The site on this SnoaL-like domain-containing protein from Actinomycetes posed a problem of mixed chemistry. Aliphatic and aromatic side chains from its strands and loops lay among several aspartates, with a polar stretch of helix alongside. A nanobody had to cover the greasy patches without stranding those carboxylates away from water or a polar partner.

Target sequence: MARLERVEAELALQRLAHNYCVAADGRDLPLWRSVWASEAVWETSADPDYIFTGIDAICVAVQRQWETFPVMQHGTVNQVLDIGSGSATGRCDVIIHVQLPDGGWITGGGTYEDRYERSDSGWRIGRRRVTAAFDLGPLSEVRP

Starting nanobody: EVQLVESGGGLVQAGGSLRLSCVASGITEPLKAAAWYRQPPGNERDWVATIVKDEPRYADSVKGRFTVSRDNAKNTLYLQMNSLEPEDTATYYCWDYRRLIWGQGTLVTVSS

This is the structural model for those sequences.
């Protein structure tokens, strides 16, 4: 892989991780669709009932989150990539703040283990798997 | 398949008490963020109580009368309802915030 092509791929994959968070938190369905490959798999939990296959199921799943949580904020950091000629793998850590319908808050996090695919339209997430997930408890109950 | 099954509803006189249970089956991770909602006849579902880990929150209308708790060993969420009033009449539903699923509901009727 040429040096420039490698650098462009790294920047594109970083943008993809940013766009996942921006789309989920901003309720931007077109941007959300653009993040995923058409046959992508989103594994939101170790529970097999929360594995969503295909772009349509992934879009339905995030819309259920939007209907449930008034506010979400995701941040991803510590991206490490292994880039091939038409595919890549990677991992990043995620920090999540989620408001509940009752006004309370949950802070949590975990690790995303990803596979990426390159197509004519650019790089897309082929699979995102959440691992090592944790919750820190309600922010509204935290005291100095 | 994950399922939530409520039980413990019934007919009770005003001032009485009931304990509701919500048993989760088919789960591989414990209930971490769960809630009770209720739907009075002819009305929308209203939030009653939430528990995240072991920290409860309550709607103002039930504070001091209702207690939400969880037993991870039994995969069960509880709602202890004391000093019941006719306005507490509703179908009570268990909700899992992580899995975004409801139980089938259990009817509570409080007579005056």

Numbering is sequential along each chain, with no antibody scheme applied. All structures and outcomes here were computed, and none was measured at the bench.

At the start, the binder's CDR3 lay against target Asp47, Tyr50, the Arg64 to Phe69 stretch, Leu100 and Pro101, while CDR2 engaged target Asp102, Ile106 and Pro138. Each variant was made from, and compared with, the best design so far, called the template.

## Position 53

With p.Lys53Asp, predicted binding was essentially unchanged. This CDR2 lysine had only grazed target Asp135 and Gly137, and the aspartate brushed Leu136 and Gly137 just as lightly. Tolerance of a charge reversal suggested a peripheral position. The template kept its lysine.

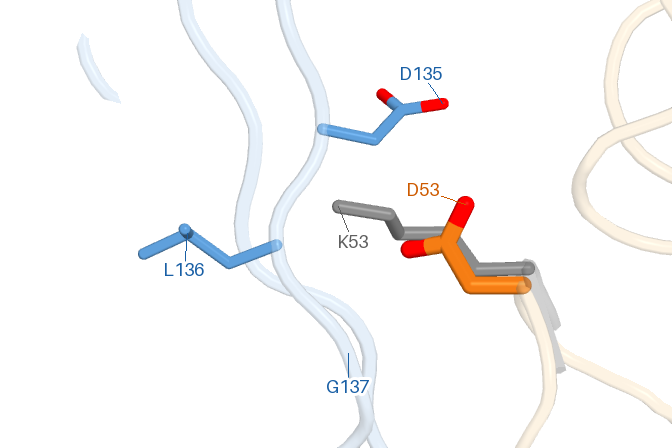
The p.Lys53Asp swap near target Asp135, Leu136 and Gly137, with the old side chain gray, the new one orange and target residues blue. Each close-up shows one of several predicted models, with close polar atoms joined by dashes; the text counts only contacts that most of the models share.

## Position 32

The p.Lys32Arg variant performed about as well as the template in silico. Where the CDR1 lysine had skimmed target Ala133 and Asp135, arginine hydrogen-bonded to the Ala133 backbone and rested against Asp135. Binder Glu1 also came close to target Asp49, a repulsion that may have offset any gain. The swap was not retained.

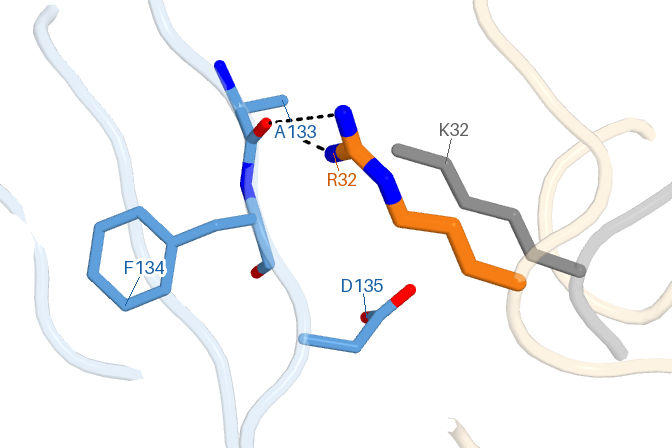
The p.Lys32Arg swap beside target Ala133, Phe134 and Asp135.

## Positions 26, 33 and 100

Predicted binding was sharply reduced by p.Gly26Thr + p.Ala33Asn + p.Leu100Lys. No reliable pose emerged, so only the old contacts could be read. In CDR1, Gly26 and Ala33 had just reached target Asp47 and Ile106, respectively, whereas CDR3 Leu100 had nestled against target Arg64, Gln65, Thr68 and Phe69. Putting a positive charge there, beside an arginine, was a plausible cause, though it was not tested alone.

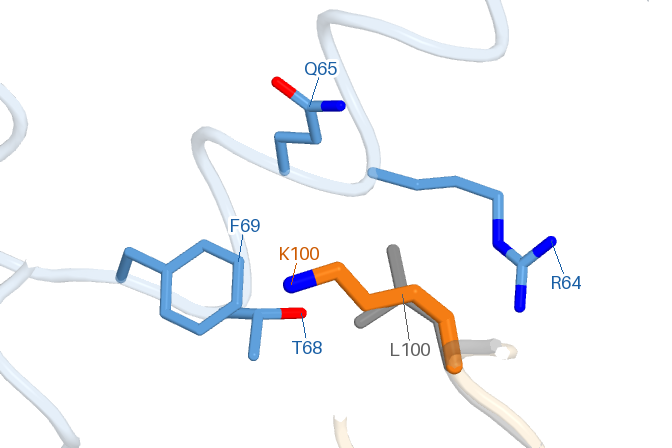
The binder's p.Leu100Lys swap, laid onto the earlier pose, with target Arg64, Gln65, Thr68 and Phe69.

## Positions 52, 95 and 97

The p.Val52Glu + p.Trp95Ser + p.Tyr97Trp variant was a far poorer predicted binder and could not be placed with confidence. Binder Val52 had leaned on target Ile106, Trp95 on Thr68, and Tyr97 on Thr68, Phe69, Leu100 and Pro101. A charge facing isoleucine, the loss of one ring and the enlargement of another could each have spoiled this largely nonpolar fit.

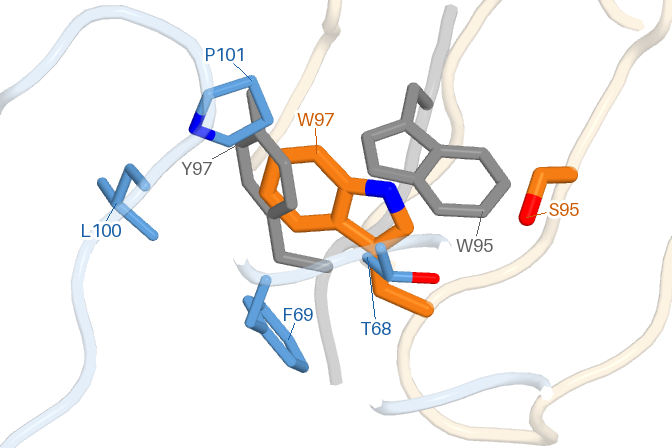
The p.Tyr97Trp and p.Trp95Ser swaps near target Thr68, Phe69, Leu100 and Pro101.

## Positions 28, 32 and 100

In silico, p.Thr28Tyr + p.Lys32Arg + p.Leu100Ile outperformed the template by a wide margin and replaced it. Binder Thr28 had hardly met target Ala46 and Asp47; tyrosine lay along both, reached Pro48 and made a backbone hydrogen bond to Asp47. Its neighbour Glu29 now engaged target Ser45 and Ala46. Binder Arg32 covered target Ala133 and Phe134 and formed a salt bridge with Asp135, while Ile100 preserved the leucine's contacts. Since arginine alone had made no difference, the tyrosine was an attractive explanation, but the swaps may have cooperated.

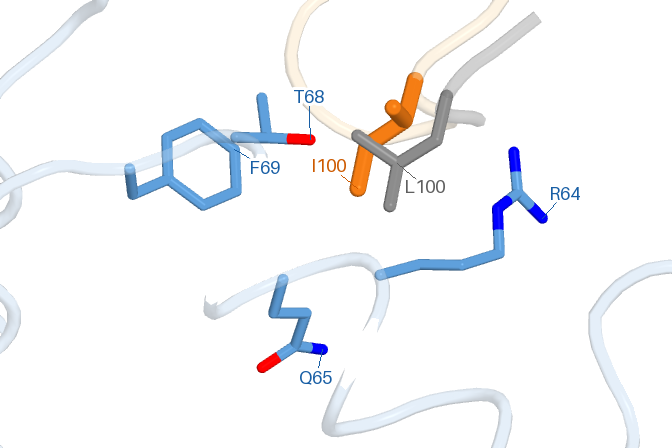
The binder's p.Leu100Ile swap against target Arg64, Gln65, Thr68 and Phe69.

## Positions 29, 57 and 97

The p.Glu29Phe + p.Arg57Val + p.Tyr97Glu variant underperformed heavily in silico, with no dependable pose. It removed the binder glutamate that held the target's Ser45 to Asp47 loop, the arginine paired with target Asp102, and the ring resting on target Phe69 and Leu100. Polar partners became nonpolar and a nonpolar contact became charged, so any of these mismatches might have been responsible.

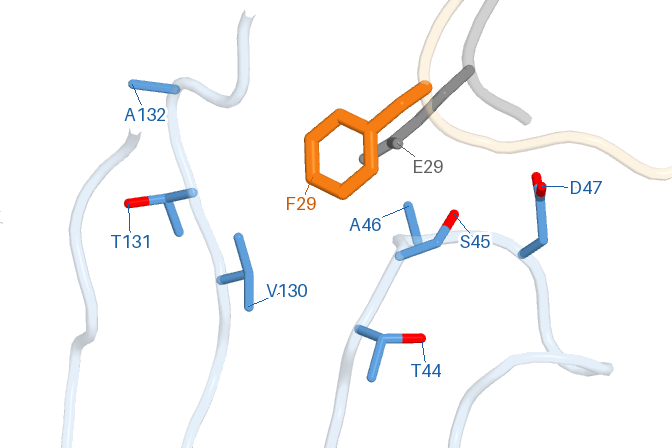
The p.Glu29Phe swap, laid onto the earlier pose, near target Ser45, Ala46 and Asp47.

## Positions 53, 95 and 97

For p.Lys53Phe + p.Trp95Asn + p.Tyr97Asn, predicted binding was greatly reduced, and the pose was again uncertain. Binder Lys53 had been marginal, but Trp95 had covered target Thr68, and Tyr97 target Phe69 and Leu100. Small amides probably could not replace that aromatic surface, although the new phenylalanine could not be excluded as a cause.

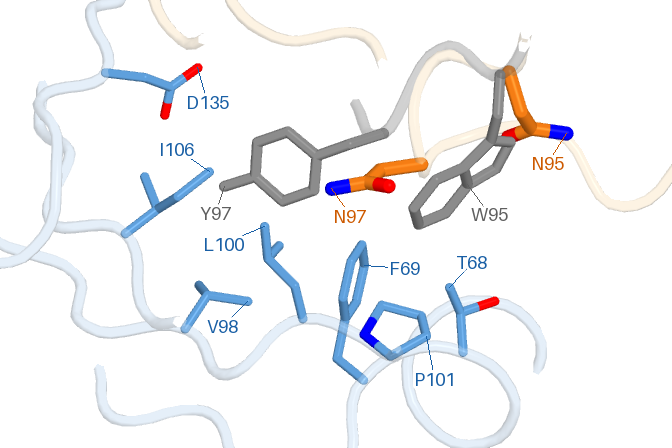
The p.Tyr97Asn and p.Trp95Asn swaps, laid onto the earlier pose, near target Thr68, Phe69, Leu100 and Pro101.

## Positions 27, 28 and 52

Combining p.Ile27Tyr + p.Tyr28Asn + p.Val52Ile gave a much poorer predicted binder. Position 27 remained at the fringe of target Asp47. Binder Asn28 kept the backbone hydrogen bond to Asp47 but lost the ring's packing along that loop. Binder Val52 had spanned target Ile106 and Asp135 to Gly137, yet the larger isoleucine met only Ile106. Binder Arg32 also lost its salt bridge to Asp135, suggesting a loosening that spread beyond the swapped residues.

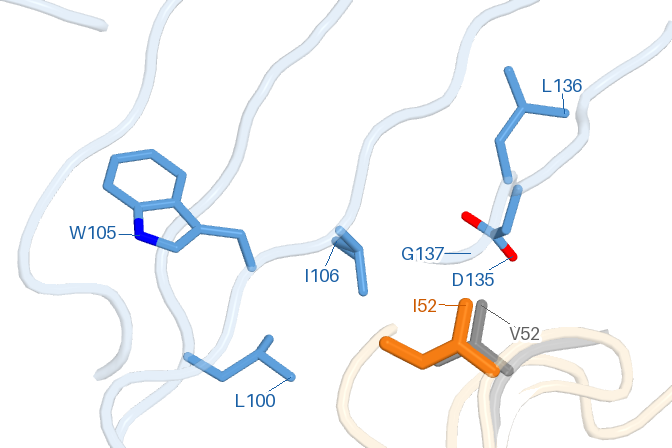
The p.Val52Ile swap near target Ile106, Asp135, Leu136 and Gly137.

## Position 57

On its own, p.Arg57Tyr reduced predicted binding. The CDR2 arginine had formed a salt bridge with target Asp102; tyrosine instead lay against Gly137 and Pro138 and hydrogen-bonded to the Pro138 backbone. Binder Trp47 lost its hydrogen bond to Asp102 as well. The new contacts apparently did not repay the loss of polar partners for that carboxylate.

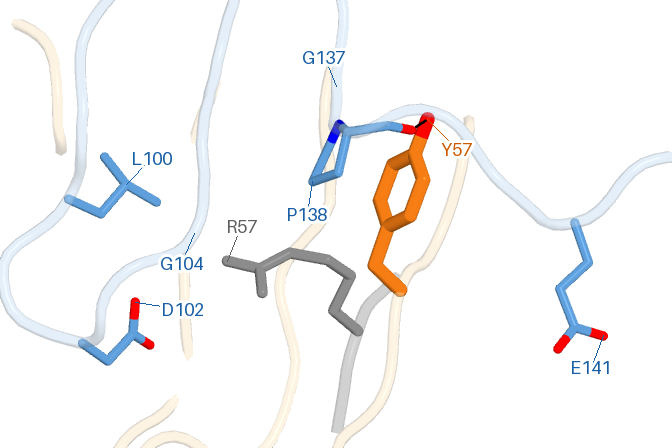
The p.Arg57Tyr swap with target Asp102, Gly137 and Pro138.

## Position 28

The single swap p.Tyr28Asp underperformed badly in silico. The backbone hydrogen bond to target Asp47 survived, but packing along Ala46 to Pro48 vanished, and the new carboxylate sat near that of Asp47. Binder Arg98 also lost its salt bridge to target Asp135. Neutral asparagine had shed the same packing, and threonine had never made it, so the missing ring probably mattered in addition to the repulsion.

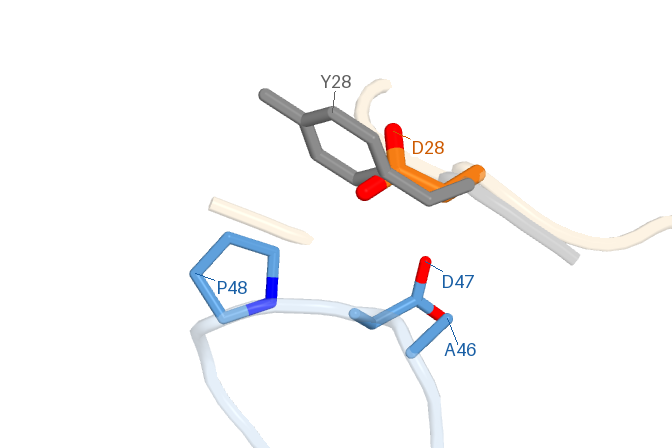
The p.Tyr28Asp swap beside target Ala46, Asp47 and Pro48.

## Position 99

Predicted binding was steeply reduced by p.Arg99Gln. Glutamine preserved this CDR3 residue's packing and backbone hydrogen bond with target Tyr50 but could not form the salt bridge to Asp47. Binder Val52 also shifted from target Asp135 and Leu136 toward Pro138. The charge pair therefore seemed to help hold the whole nanobody in register.

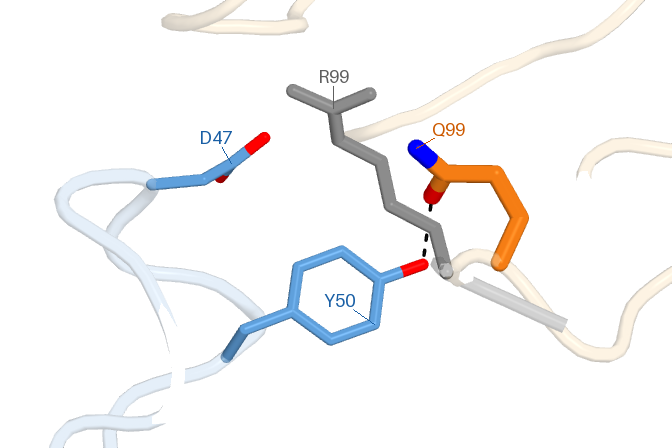
The p.Arg99Gln swap with target Asp47 and Tyr50.

## Positions 33, 55 and 56

The p.Ala33Val + p.Glu55Thr + p.Pro56Val variant was a better predicted binder and became the template. Binder Ala33 had only approached target Ile106 and Asp135, whereas valine packed against Asp135. In CDR2, Thr55 gave up the glutamate's salt bridge to target Arg143, and position 56 made no stable contact before or after. Better filling at 33 or a change in CDR2 shape might have helped, but the swaps were not separated.

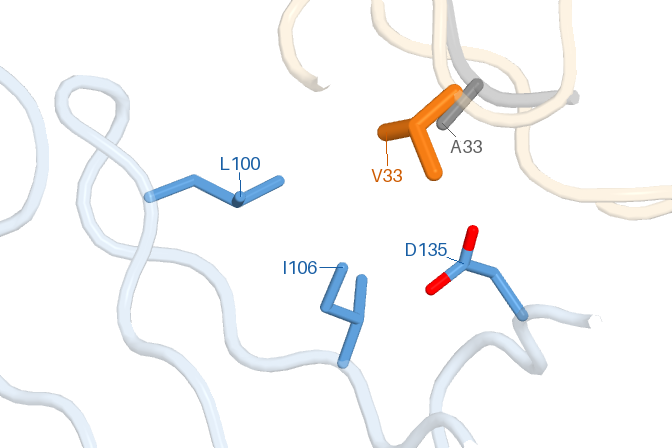
The p.Ala33Val swap near target Leu100, Ile106 and Asp135.

## Positions 29, 32 and 98

Although every charge was conserved, p.Glu29Asp + p.Arg32Lys + p.Arg98Lys gave a far poorer predicted binder. The shorter binder Asp29 lost the glutamate's hold on target Ser45 to Asp47. Both arginines had formed salt bridges with target Asp135, and neither lysine did: Lys32 only grazed it, and Lys98 brushed Ser45. Reach and hydrogen-bond geometry appeared to matter beyond charge alone.

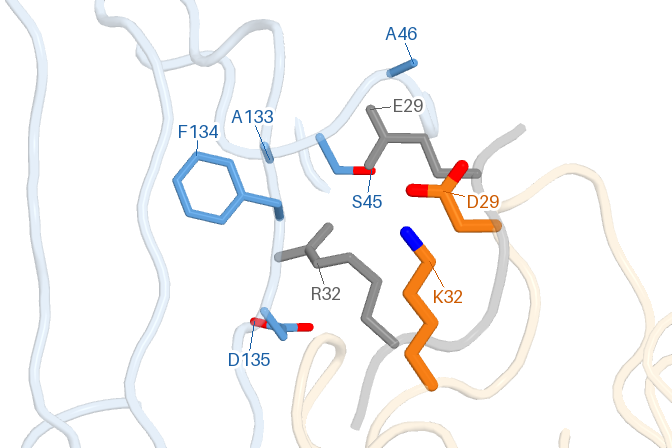
The p.Glu29Asp and p.Arg32Lys swaps near target Ser45, Ala46, Ala133, Phe134 and Asp135.

## Positions 29, 50 and 97

With p.Glu29Ala + p.Thr50Phe + p.Tyr97His, predicted binding was drastically reduced and no convincing pose remained. Binder Glu29 had hydrogen-bonded to target Ser45 and the Ala46 backbone. Binder Thr50 and Tyr97 had both hydrogen-bonded to target Asp102, with the tyrosine also covering Phe69, Leu100 and Pro101. Losing those polar groups, or crowding Asp102 with a phenyl ring, could have explained the result.

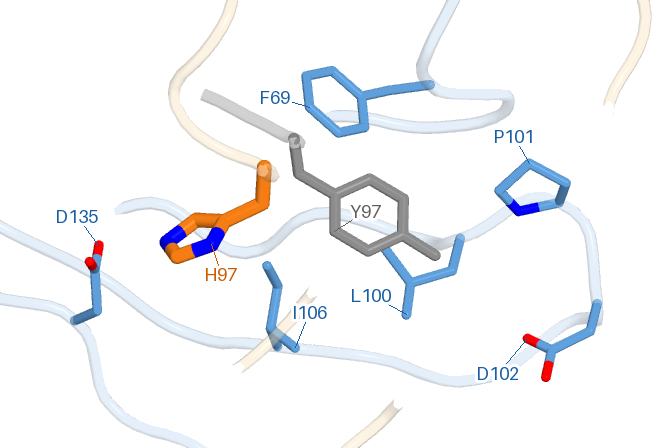
The p.Tyr97His swap near target Phe69, Leu100, Pro101 and Asp102.

## Position 34

The p.Ala34Val swap improved predicted binding and was carried forward. Neither residue at this CDR1 position made a lasting target contact. Binder Val33 gained packing on target Leu100 and Tyr97 on Asp102, while Tyr97 left Phe69 and Glu29 lost its hydrogen bond to Ser45. These trades did not clearly explain the gain; the valine may have acted indirectly, by bracing the loop.

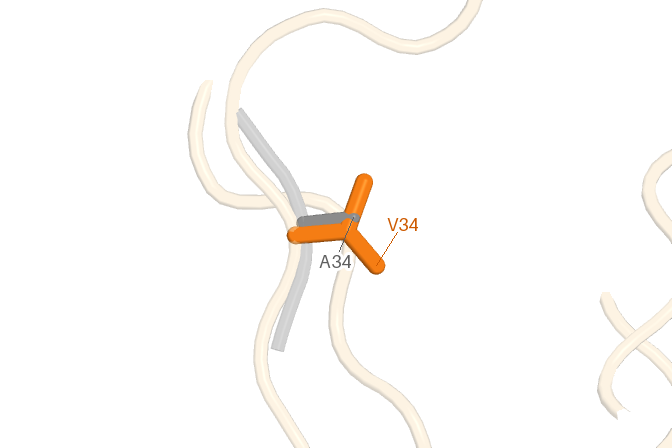
The p.Ala34Val swap, with no target residue close enough to be drawn.

## Positions 27, 55 and 95

The p.Ile27Arg + p.Thr55Gly + p.Trp95Tyr variant underperformed severely in silico. Binder Arg27 lost the isoleucine's faint contact with target Asp47, and position 55 stayed at the margin of Pro138. Binder Trp95 had covered target Thr68 and Pro101, but the smaller tyrosine scarcely reached Thr68. Binder Tyr28 and Glu29 also lost part of their grip on the target's Ser45 to Asp47 loop, so a disturbed CDR1 was as plausible a cause as the smaller ring.

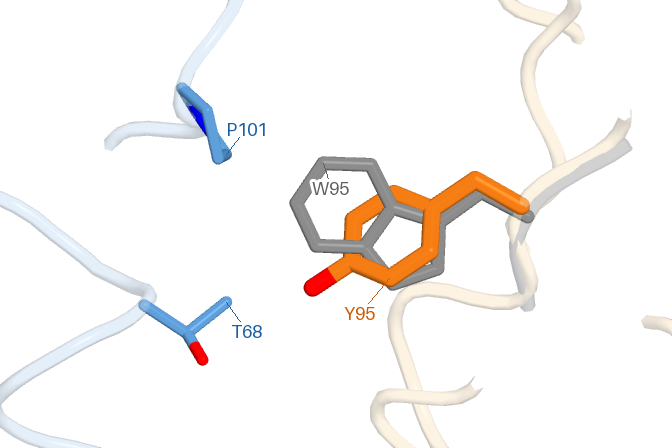
The p.Trp95Tyr swap beside target Thr68 and Pro101.

## What the predictions favor

The best design carried p.Thr28Tyr + p.Lys32Arg + p.Ala33Val + p.Ala34Val + p.Glu55Thr + p.Pro56Val + p.Leu100Ile. It was a far better predicted binder than the start, with a confidently modelled interface.

Final nanobody: EVQLVESGGGLVQAGGSLRLSCVASGIYEPLRVVAWYRQPPGNERDWVATIVKDTVRYADSVKGRFTVSRDNAKNTLYLQMNSLEPEDTATYYCWDYRRIIWGQGTLVTVSS

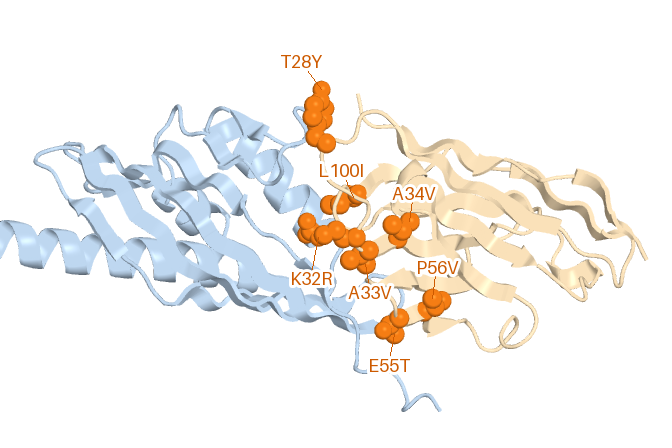
The final complex, with the target pale blue, the binder pale orange and side chains that differ from the start as orange spheres.

The predictions favored a binder that answered the target's aspartates with arginines: Arg99 for Asp47, Arg57 for Asp102, and Arg32 and Arg98 for Asp135. Binder Trp47, Thr50 and Tyr97 added hydrogen bonds to Asp102. The target's Ser45 to Pro48 loop was best served by a broad ring at binder position 28 and a full-length glutamate at 29.

The nonpolar contacts favored Trp95 and Tyr97 over target Thr68, Leu100 and Pro101, compact valines at binder positions 33 and 52 against target Ile106, and leucine or isoleucine at binder position 100 against the helix. Valine at 34 helped from outside the interface. Single swaps supported Tyr28, Val34, Arg57 and Arg99 directly; the other preferences rested on contacts and combined swaps.

The predictions argued most clearly against placing an acid beside target Asp47 or neutralizing binder Arg57 or Arg99. More tentatively, they disfavored trading the Asp135 arginines for lysines, shrinking the CDR3 aromatics, or introducing charge at the nonpolar contacts.